The site examined here set a mixed chemical problem. Its core was a strip of greasy side chains along a helix, which called for close hydrophobic packing, but acidic residues ran beside that strip, and a loop next to it offered exposed backbone groups and basic side chains. A binder therefore had to bury nonpolar surface without stranding charge, and to satisfy polar groups at the margins. The target was the catalytic domain of a resolvase/invertase-type recombinase from Nocardia, of a family whose members cut and rejoin DNA. The binder was a nanobody, a single antibody domain that makes contact mainly through three loops, CDR1 to CDR3. All structures and all binding outcomes were computed by a model; nothing was measured.

Target sequence: MTSPHPAARATSGVPDPYRADTRARPHRVKLPPLCYGYVRTDLIDTDRIGEFDEELALIARVQFGHELAGVFHEPPPQNCQLPPALVCLATECARAEANMILTPVGHLSGLAVARMSILDYLAAKTPAHVIEIRMTT

Starting nanobody sequence: QVQLQESGGGLVQAGGSLRLSCAASGTTFNIVGMGWYRQAPGKEREFVATIFKAIGAIYADSVKGRFTISRDNAKNTVYLQMNSLKPEDTAVYYCAVFQRGDGVRQYWGQGTQVTVSS

Here is the predicted structure of the unmutated complex.
Amino acid sequence: MTSPHPAARATSGVPDPYRADTRARPHRVKLPPLCYGYVRTDLIDTDRIGEFDEELALIARVQFGHELAGVFHEPPPQNCQLPPALVCLATECARAEANMILTPVGHLSGLAVARMSILDYLAAKTPAHVIEIRMTT
Amino acid sequence: QVQLQESGGGLVQAGGSLRLSCAASGTTFNIVGMGWYRQAPGKEREFVATIFKAIGAIYADSVKGRFTISRDNAKNTVYLQMNSLKPEDTAVYYCAVFQRGDGVRQYWGQGTQVTVSS
Repeated sequence: MTSPHPAARATSGVPDPYRADTRARPHRVKLPPLCYGYVRTDLIDTDRIGEFDEELALIARVQFGHELAGVFHEPPPQNCQLPPALVCLATECARAEANMILTPVGHLSGLAVARMSILDYLAAKTPAHVIEIRMTT
Repeated sequence: QVQLQESGGGLVQAGGSLRLSCAASGTTFNIVGMGWYRQAPGKEREFVATIFKAIGAIYADSVKGRFTISRDNAKNTVYLQMNSLKPEDTAVYYCAVFQRGDGVRQYWGQGTQVTVSS
């Protein structure tokens, strides 16, 4: 579904380019850089995965100024070379030229492949910077 | 609509502490996050901290280790405990609430002044 927003390119509660500009046409809001999320399902409450994804989208926007286009959910780890959701993430980040990968601290660790090897793989395959967010209570 | 009532700002010496509060009222269903932004004179509004239901608390790098955000879900109130305050923390602090509807709506408080003297 395309998302042409008639009058709502800016969301409620943020500066509205319409209100501030009395010229012949308003300026367009700059599109935010694109990012994707990576989440291990064995490390979260999967009954709340939708809330988790929505909150990641808000974090991407409010802290990093990025649009979260999607979240890749890794099934419980297996004895294999690369986790399958990670491979799909890398492919999509390369295709979309994503700027950032957002993942909770610990979600790249404890897999069959070492965390540094995963980081090297993502750096080789994608233009994205990996940002690990620390979750606190 | 969501209404936000902020309190706790003021003047404090460097190294001191303040606790900000923000109570949300009105139509408070589906609040997914509550947080704080600040705006210093001549600067753009910047992110300070937000607390989410599933993920928990997220902080700007400039305040990590000094500020603690917490939430009382029964009261729909968010708190910001600010310790080891510095003059660069001087700003108007705004409460923000993120509510799910047809998309995520963002509501702002009126702001409370925090002034840290050296």

Residues are numbered sequentially along each chain shown, not by an antibody scheme. On the target, L58, I59 and V62 formed the greasy strip, E51, E54 and E55 the acidic flank, and R48, R134, T136 and T137 lay in the adjoining loops. In the starting model, the binder's CDR2 supplied most of the contacts. F52 and I55 packed against the helix, and A57 paired through its backbone with the target's T136. From CDR3, F98 covered L58 and V62, while R100 formed a salt bridge with E54. Each trial below was compared with the best design so far, and its replacements were kept only if the prediction improved.

The first trial made the replacement F52->L in CDR2, where the binder's F52 had packed on the target's E55, L58 and I59. For the F52->L variant, predicted affinity for the target rose relative to the best design so far, and L52 was carried forward. The new side chain kept E55 and I59 but lost L58. Nearby, V32 now packed on E54, and the backbone of I55 paired with that of T136. The smaller leucine probably let the neighbouring loops settle closer.

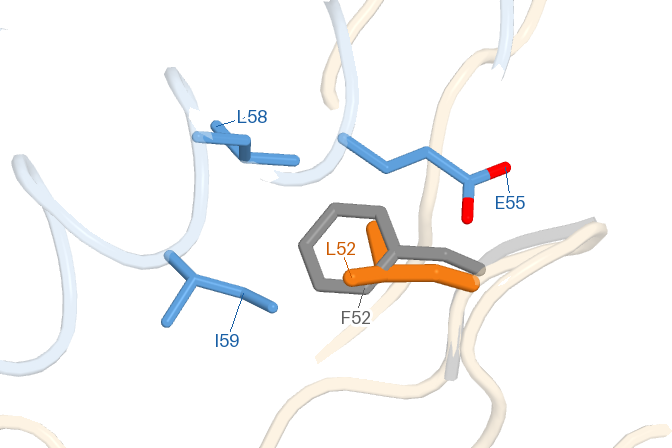
The close-up shows F52->L, with the old side chain in gray, the new one in orange and the target's E55, L58 and I59 in blue. Dashes in these pictures mark polar contacts in a single prediction; a bond that most other predictions lack is treated as absent in the text.

The next trial replaced Y59->G, at the end of CDR2, where the backbone of Y59 had hydrogen-bonded to the target's Q63. Modeling suggested that, upon Y59->G, the binder lost affinity for the target, so Y59 was retained. G59 made only slight contact with Q63, and both V32's packing on E54 and I55's backbone pairing with T136 disappeared. Glycine, having no side chain, probably held this strand edge less firmly.

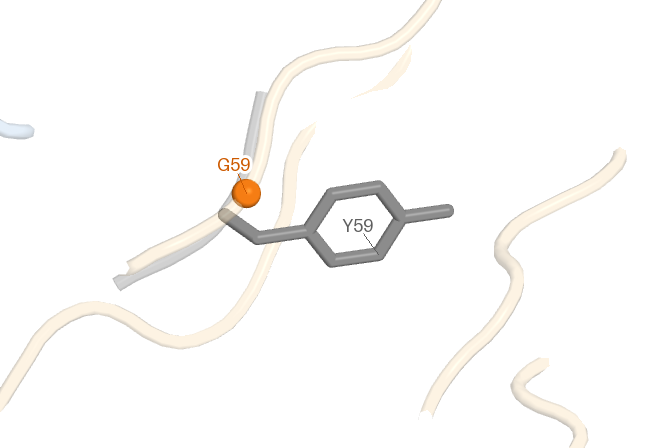
The close-up shows Y59->G, with no target residue near enough to be drawn.

Three replacements then came together: L52->I, A57->P and R100->I. L52 had packed on E55 and I59, the backbone of A57 had bonded to T136, and R100 had held its salt bridge with E54. The combined change was predicted to hurt binding badly, and none of it was kept. The model settled on no reliable placement for the variant, so the damage could not be divided among the three. Isoleucine at position 100 could not, however, have replaced the arginine's charge.

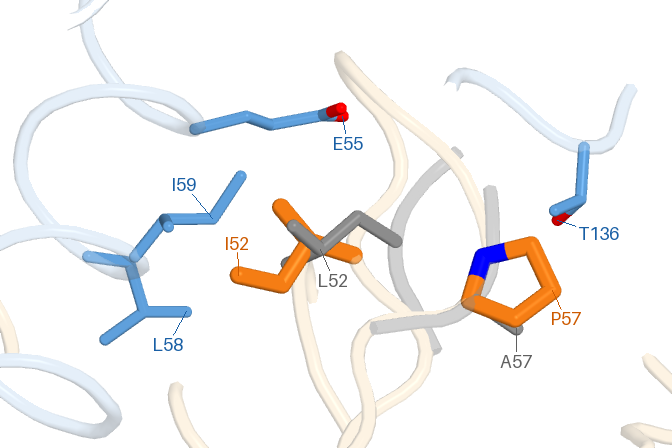
The close-up shows L52->I and A57->P laid onto the earlier design's pose, with the target's E55, L58, I59 and T136.

L52 was next replaced alone, L52->A, putting its packing on E55 and I59 at stake. For the binder in complex with the target, the L52->A variant was predicted to be a strongly affinity-reducing change, and L52 stayed. No dependable pose emerged. Alanine probably offered too little nonpolar surface to cover the helix here.

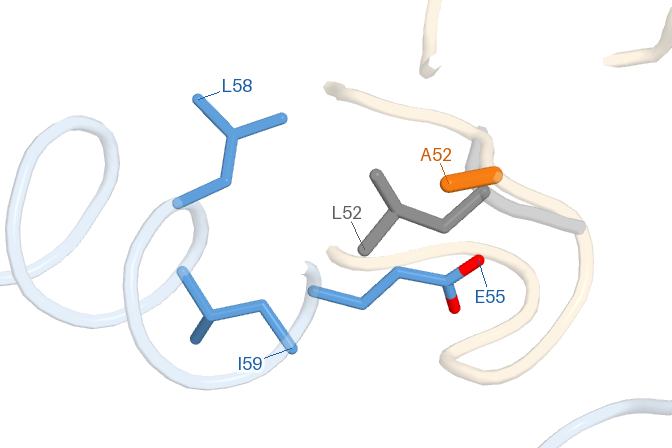
The close-up shows L52->A laid onto the earlier design's pose, with the target's E55, L58 and I59.

Attention then moved to CDR1 with V32->G; V32 had packed against the target's E54. For the V32->G variant, the interface with the target was predicted to bind far worse, and the valine was kept. G32 made only marginal contact with E55, although V104 in CDR3 now packed on L58. The likely cost was the loss of valine's side chain, which that gain did not offset.

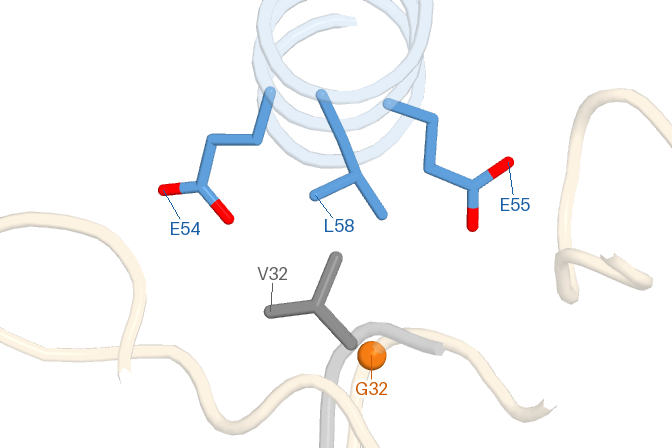
The close-up shows V32->G, with the target's E54, E55 and L58.

Position 59 was revisited with Y59->I, again where the binder's backbone had bonded to Q63. For the Y59->I variant, predicted affinity for the target fell relative to the best design so far, and Y59 remained. I59 of the binder kept no lasting contact with the target, and V32 no longer packed on E54. As with glycine, the bond to Q63 was gone; a nonpolar side chain of fair size had evidently not been enough to preserve it.

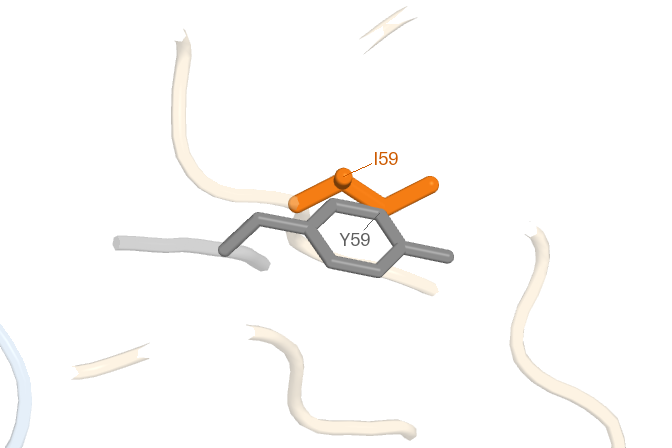
The close-up shows Y59->I, with no target residue near enough to be drawn.

In CDR3, R100->Y replaced the arginine that had formed the salt bridge with E54. Modeling suggested that, upon R100->Y, the binder lost much of its affinity for the target, and R100 was retained. The complex was not placed with confidence. Tyrosine is aromatic but uncharged at ordinary pH, so it probably could not answer the acidic E54 as arginine had.

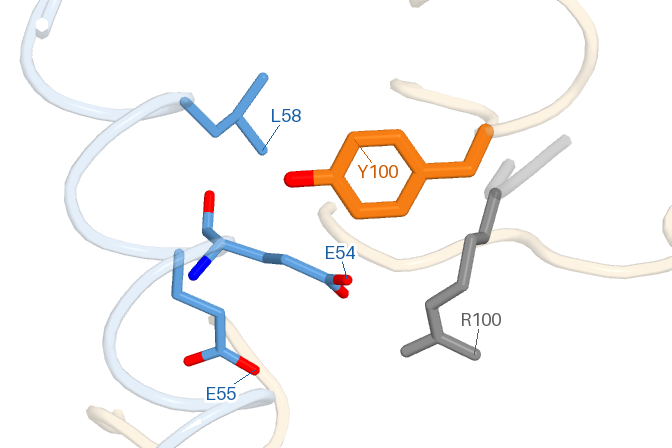
The close-up shows R100->Y, with the target's E54, E55 and L58.

Another trial combined A54->G, G56->S and V104->Y. A54 had packed on F52 of the target and bonded through its backbone to E55; G56 had lightly touched T136 and T137, and V104 had grazed E54, L58 and R61. The combined change was predicted to hurt binding severely, and all three original residues stayed. With no trustworthy pose for the variant, the contacts did not show which replacement was responsible.

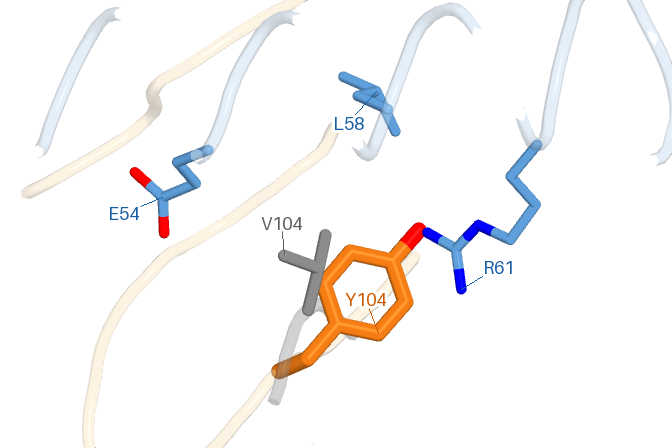
The close-up shows V104->Y laid onto the earlier design's pose, with the target's E54, L58 and R61.

The replacement I55->R fell at the heart of CDR2. I55 had packed on F52, E55, L56, I59 and I133 of the target, with backbone bonds to E55 and T136. For the binder in complex with the target, the I55->R variant was predicted to be a strongly affinity-reducing change, and I55 was kept. The model found no convincing placement. A long, charged side chain was probably costly to bury among so many nonpolar groups.

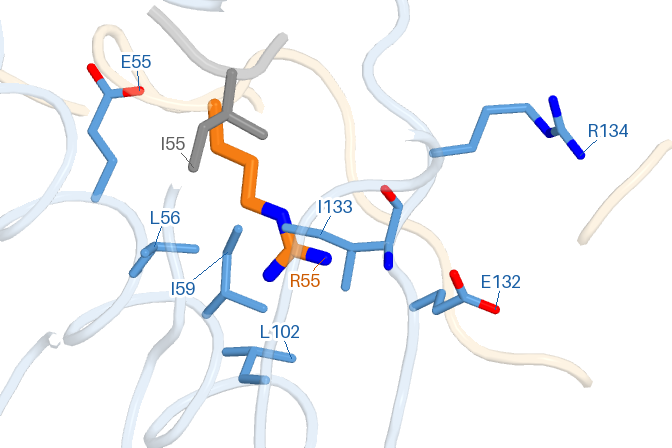
The close-up shows I55->R laid onto the earlier design's pose, with the target's E55, L56, I59, L102, E132, I133 and R134.

V32->Y tested the opposite extreme of size at the CDR1 position that had packed on E54. For the V32->Y variant, the interface with the target was predicted to bind far worse, and V32 stayed in place. Y32 actually touched more of the target, packing on E54, E55 and L58, but I55 lost its backbone pairing with T136. The bulkier ring may have disturbed the fit of CDR2, though the contacts alone did not account for so large a drop.

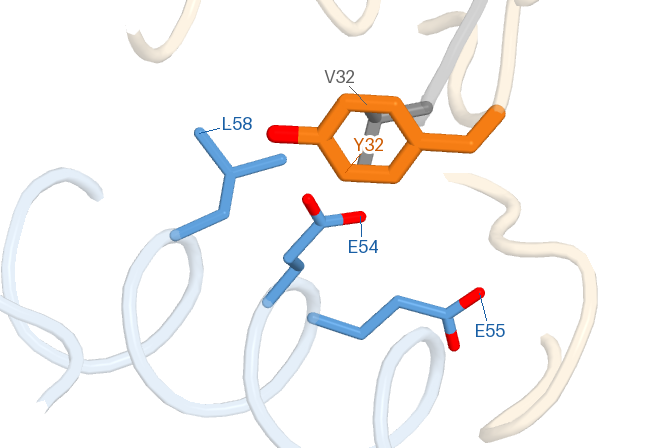
The close-up shows V32->Y, with the target's E54, E55 and L58.

I58->Q exchanged a nonpolar CDR2 residue that had packed on the target's I59 for a polar one. For the I58->Q variant, predicted affinity for the target rose relative to the best design so far, and Q58 was carried forward. It still packed on I59, and its side chain added a hydrogen bond to the backbone of R134. Glutamine probably suited this border because it could serve both greasy and polar neighbours.

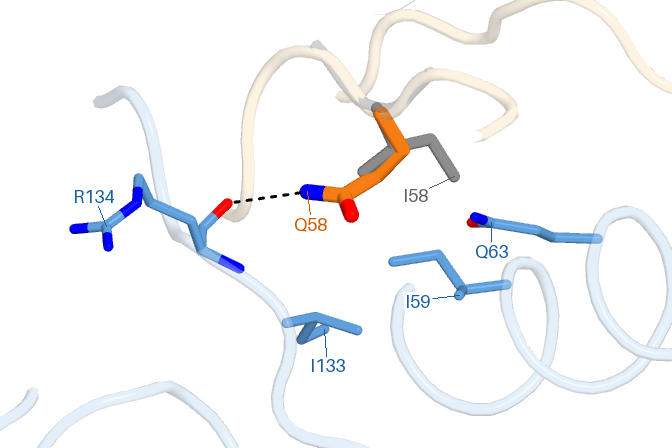
The close-up shows I58->Q, the old binder laid onto the new pose, with the target's I59, Q63, I133 and R134.

With Q58 in place, L52->V trimmed the leucine that packed on E55 and I59. Modeling suggested that, upon L52->V, the binder lost much of its affinity for the target, and L52 was retained. Again no firm pose resulted. Valine is nonpolar too, but shorter and branched nearer the backbone, so it probably reached the helix less well.

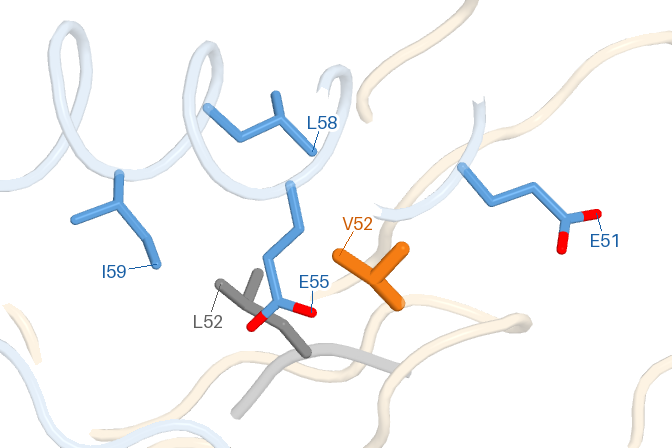
The close-up shows L52->V, with the target's E51, E55, L58 and I59.

F98->Y added a hydroxyl group to the CDR3 ring that lay on L58 and V62. The F98->Y change was predicted to be neutral for binding, and F98 was left in the best design so far. Y98 packed on the same two residues, while the backbone bond from K53 to R48 was lost. The aromatic ring, common to both, probably did most of the work.

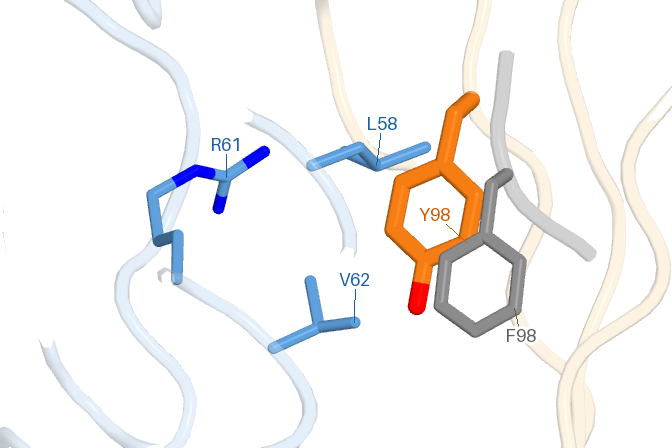
The close-up shows F98->Y, with the target's L58, R61 and V62.

R100->Y was then repeated in the design now carrying Q58, with the salt bridge to E54 once more at stake. For the binder in complex with the target, the R100->Y variant was predicted to be a strongly affinity-reducing change, and R100 stayed. This time Y100 packed on E54, but the binder shifted on the target. Contact without a positive charge was probably a poor substitute for the salt bridge.

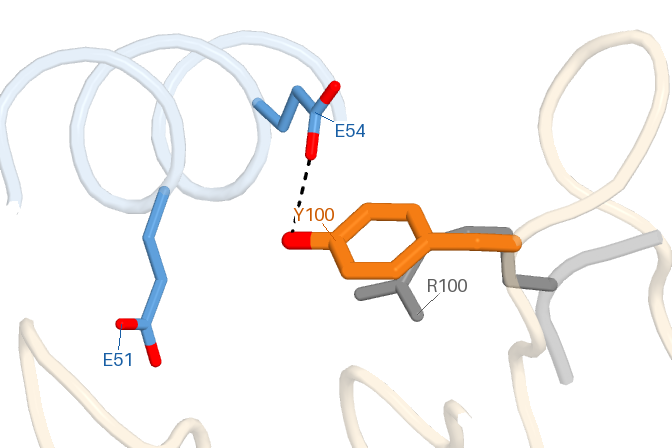
The close-up shows R100->Y, with the target's E51 and E54.

The following trial joined K53->R, A54->D and Y59->I. The backbone of K53 had bonded to R48 and E55; A54 had packed on E51 and F52, with backbone bonds to E55 and T137; the backbone of Y59 had bonded to Q63. For the triple variant, the interface with the target was predicted to bind far worse, and nothing was kept. D54 gained a salt bridge with R48 but sat near the like-charged E55, R53 lay close to R48, also of like charge, and I59 scarcely met Q63. Charge repulsion may have contributed, but the shares were not separable.

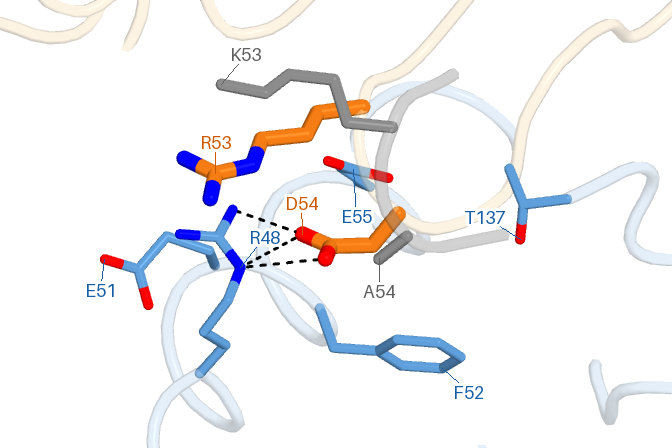
The close-up shows A54->D and K53->R, with the target's R48, E51, F52, E55 and T137.

A54->L was tried together with Q99->R and D102->P. A54 had the contacts just described, whereas Q99 and D102, both in CDR3, had no lasting contact with the target. For this variant, predicted affinity for the target rose relative to the best design so far, and all three replacements were carried forward. L54 packed on R48, E51, F52 and E55 and kept its backbone bonds, while R99 and P102 still touched nothing steadily. Y37 gained packing on V62 and L52 on L58, although K53 now lay near R48 without its backbone bond to it. The larger nonpolar side chain at 54 was a plausible source of the gain, but no trial isolated it.

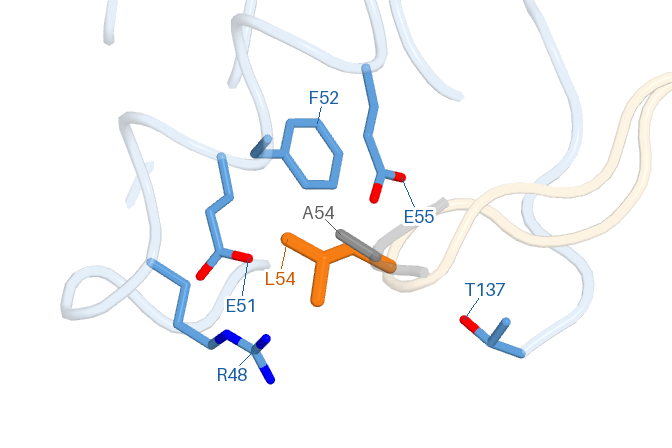
The close-up shows A54->L, with the target's R48, E51, F52, E55 and T137.

On that design, L52->R, K53->N and A57->T were made together. L52 had packed on E55, L58 and I59, K53 had bonded through its backbone to E55, and A57 had done so to T136. Modeling suggested that, upon this triple replacement, the binder lost much of its affinity for the target, and the three originals were retained. No pose could be relied on. Placing a charge at 52, against L58 and I59, was probably unfavourable, but the other two changes could not be excluded.

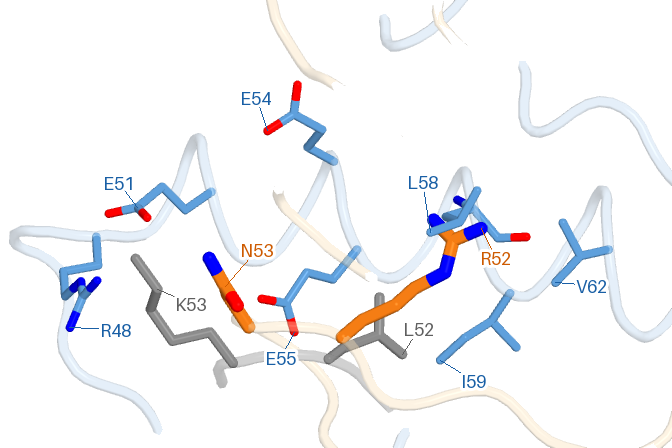
The close-up shows L52->R and K53->N laid onto the earlier design's pose, with the target's R48, E51, E54, E55, L58, I59 and V62.

K53->A, A57->Y and Q58->W altered the same loop. The backbones of K53 and A57 had bonded to E55 and T136, and Q58 had packed on I59 while its side chain bonded to the backbone of R134. The combined change was predicted to hurt binding severely, and none of it was adopted. The variant's placement stayed uncertain. Tryptophan could hardly have reproduced glutamine's polar contact, yet the contacts did not show how much that mattered beside the other changes.

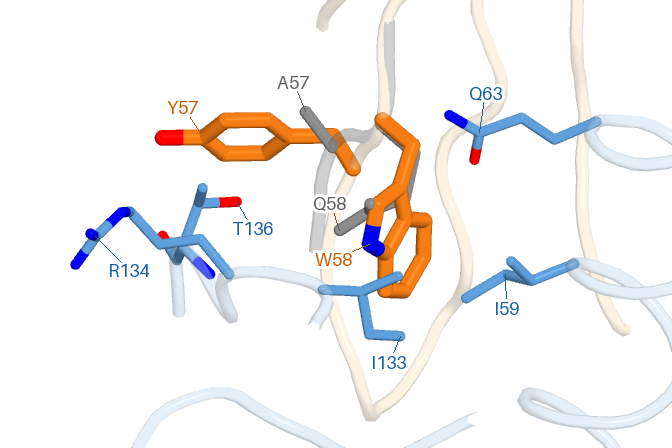
The close-up shows Q58->W and A57->Y laid onto the earlier design's pose, with the target's I59, Q63, I133, R134 and T136.

The best design overall was therefore the one carrying F52->L, I58->Q, A54->L, Q99->R and D102->P. It was predicted to bind far better than the starting nanobody, with a confidently modelled interface.

Final nanobody sequence: QVQLQESGGGLVQAGGSLRLSCAASGTTFNIVGMGWYRQAPGKEREFVATILKLIGAQYADSVKGRFTISRDNAKNTVYLQMNSLKPEDTAVYYCAVFRRGPGVRQYWGQGTQVTVSS

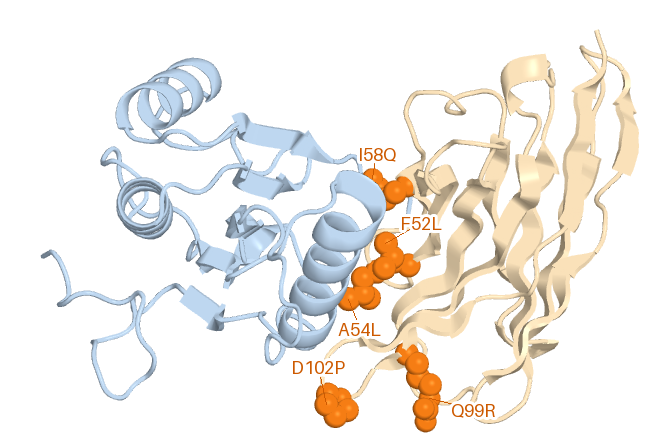
The whole final complex is shown with the target in pale blue, the binder in pale orange and the side chains that differ from the start as orange spheres.

Taken together, the predictions favored a binder that met this target's greasy helix with closely fitted nonpolar side chains and kept charge for the acidic edge. Position 52 favored leucine: phenylalanine was predicted to be weaker, and alanine and valine much weaker. Position 55 favored isoleucine, and arginine there was to be avoided. Position 32 favored valine, since both glycine and tyrosine were predicted to cost much. Position 98 needed an aromatic ring, with phenylalanine and tyrosine about equal. Position 100 favored arginine opposite E54, as tyrosine failed to replace it in two designs. At 58, glutamine joined packing on I59 to a polar contact with R134's backbone, and at 59 tyrosine was preferred to glycine or isoleucine. Leucine at 54 looked favorable, but its share of the gain was never separated from those of R99 and P102. Alanine at 57 was best left alone, with the caution that its replacements were tried only in combinations, as were those of K53.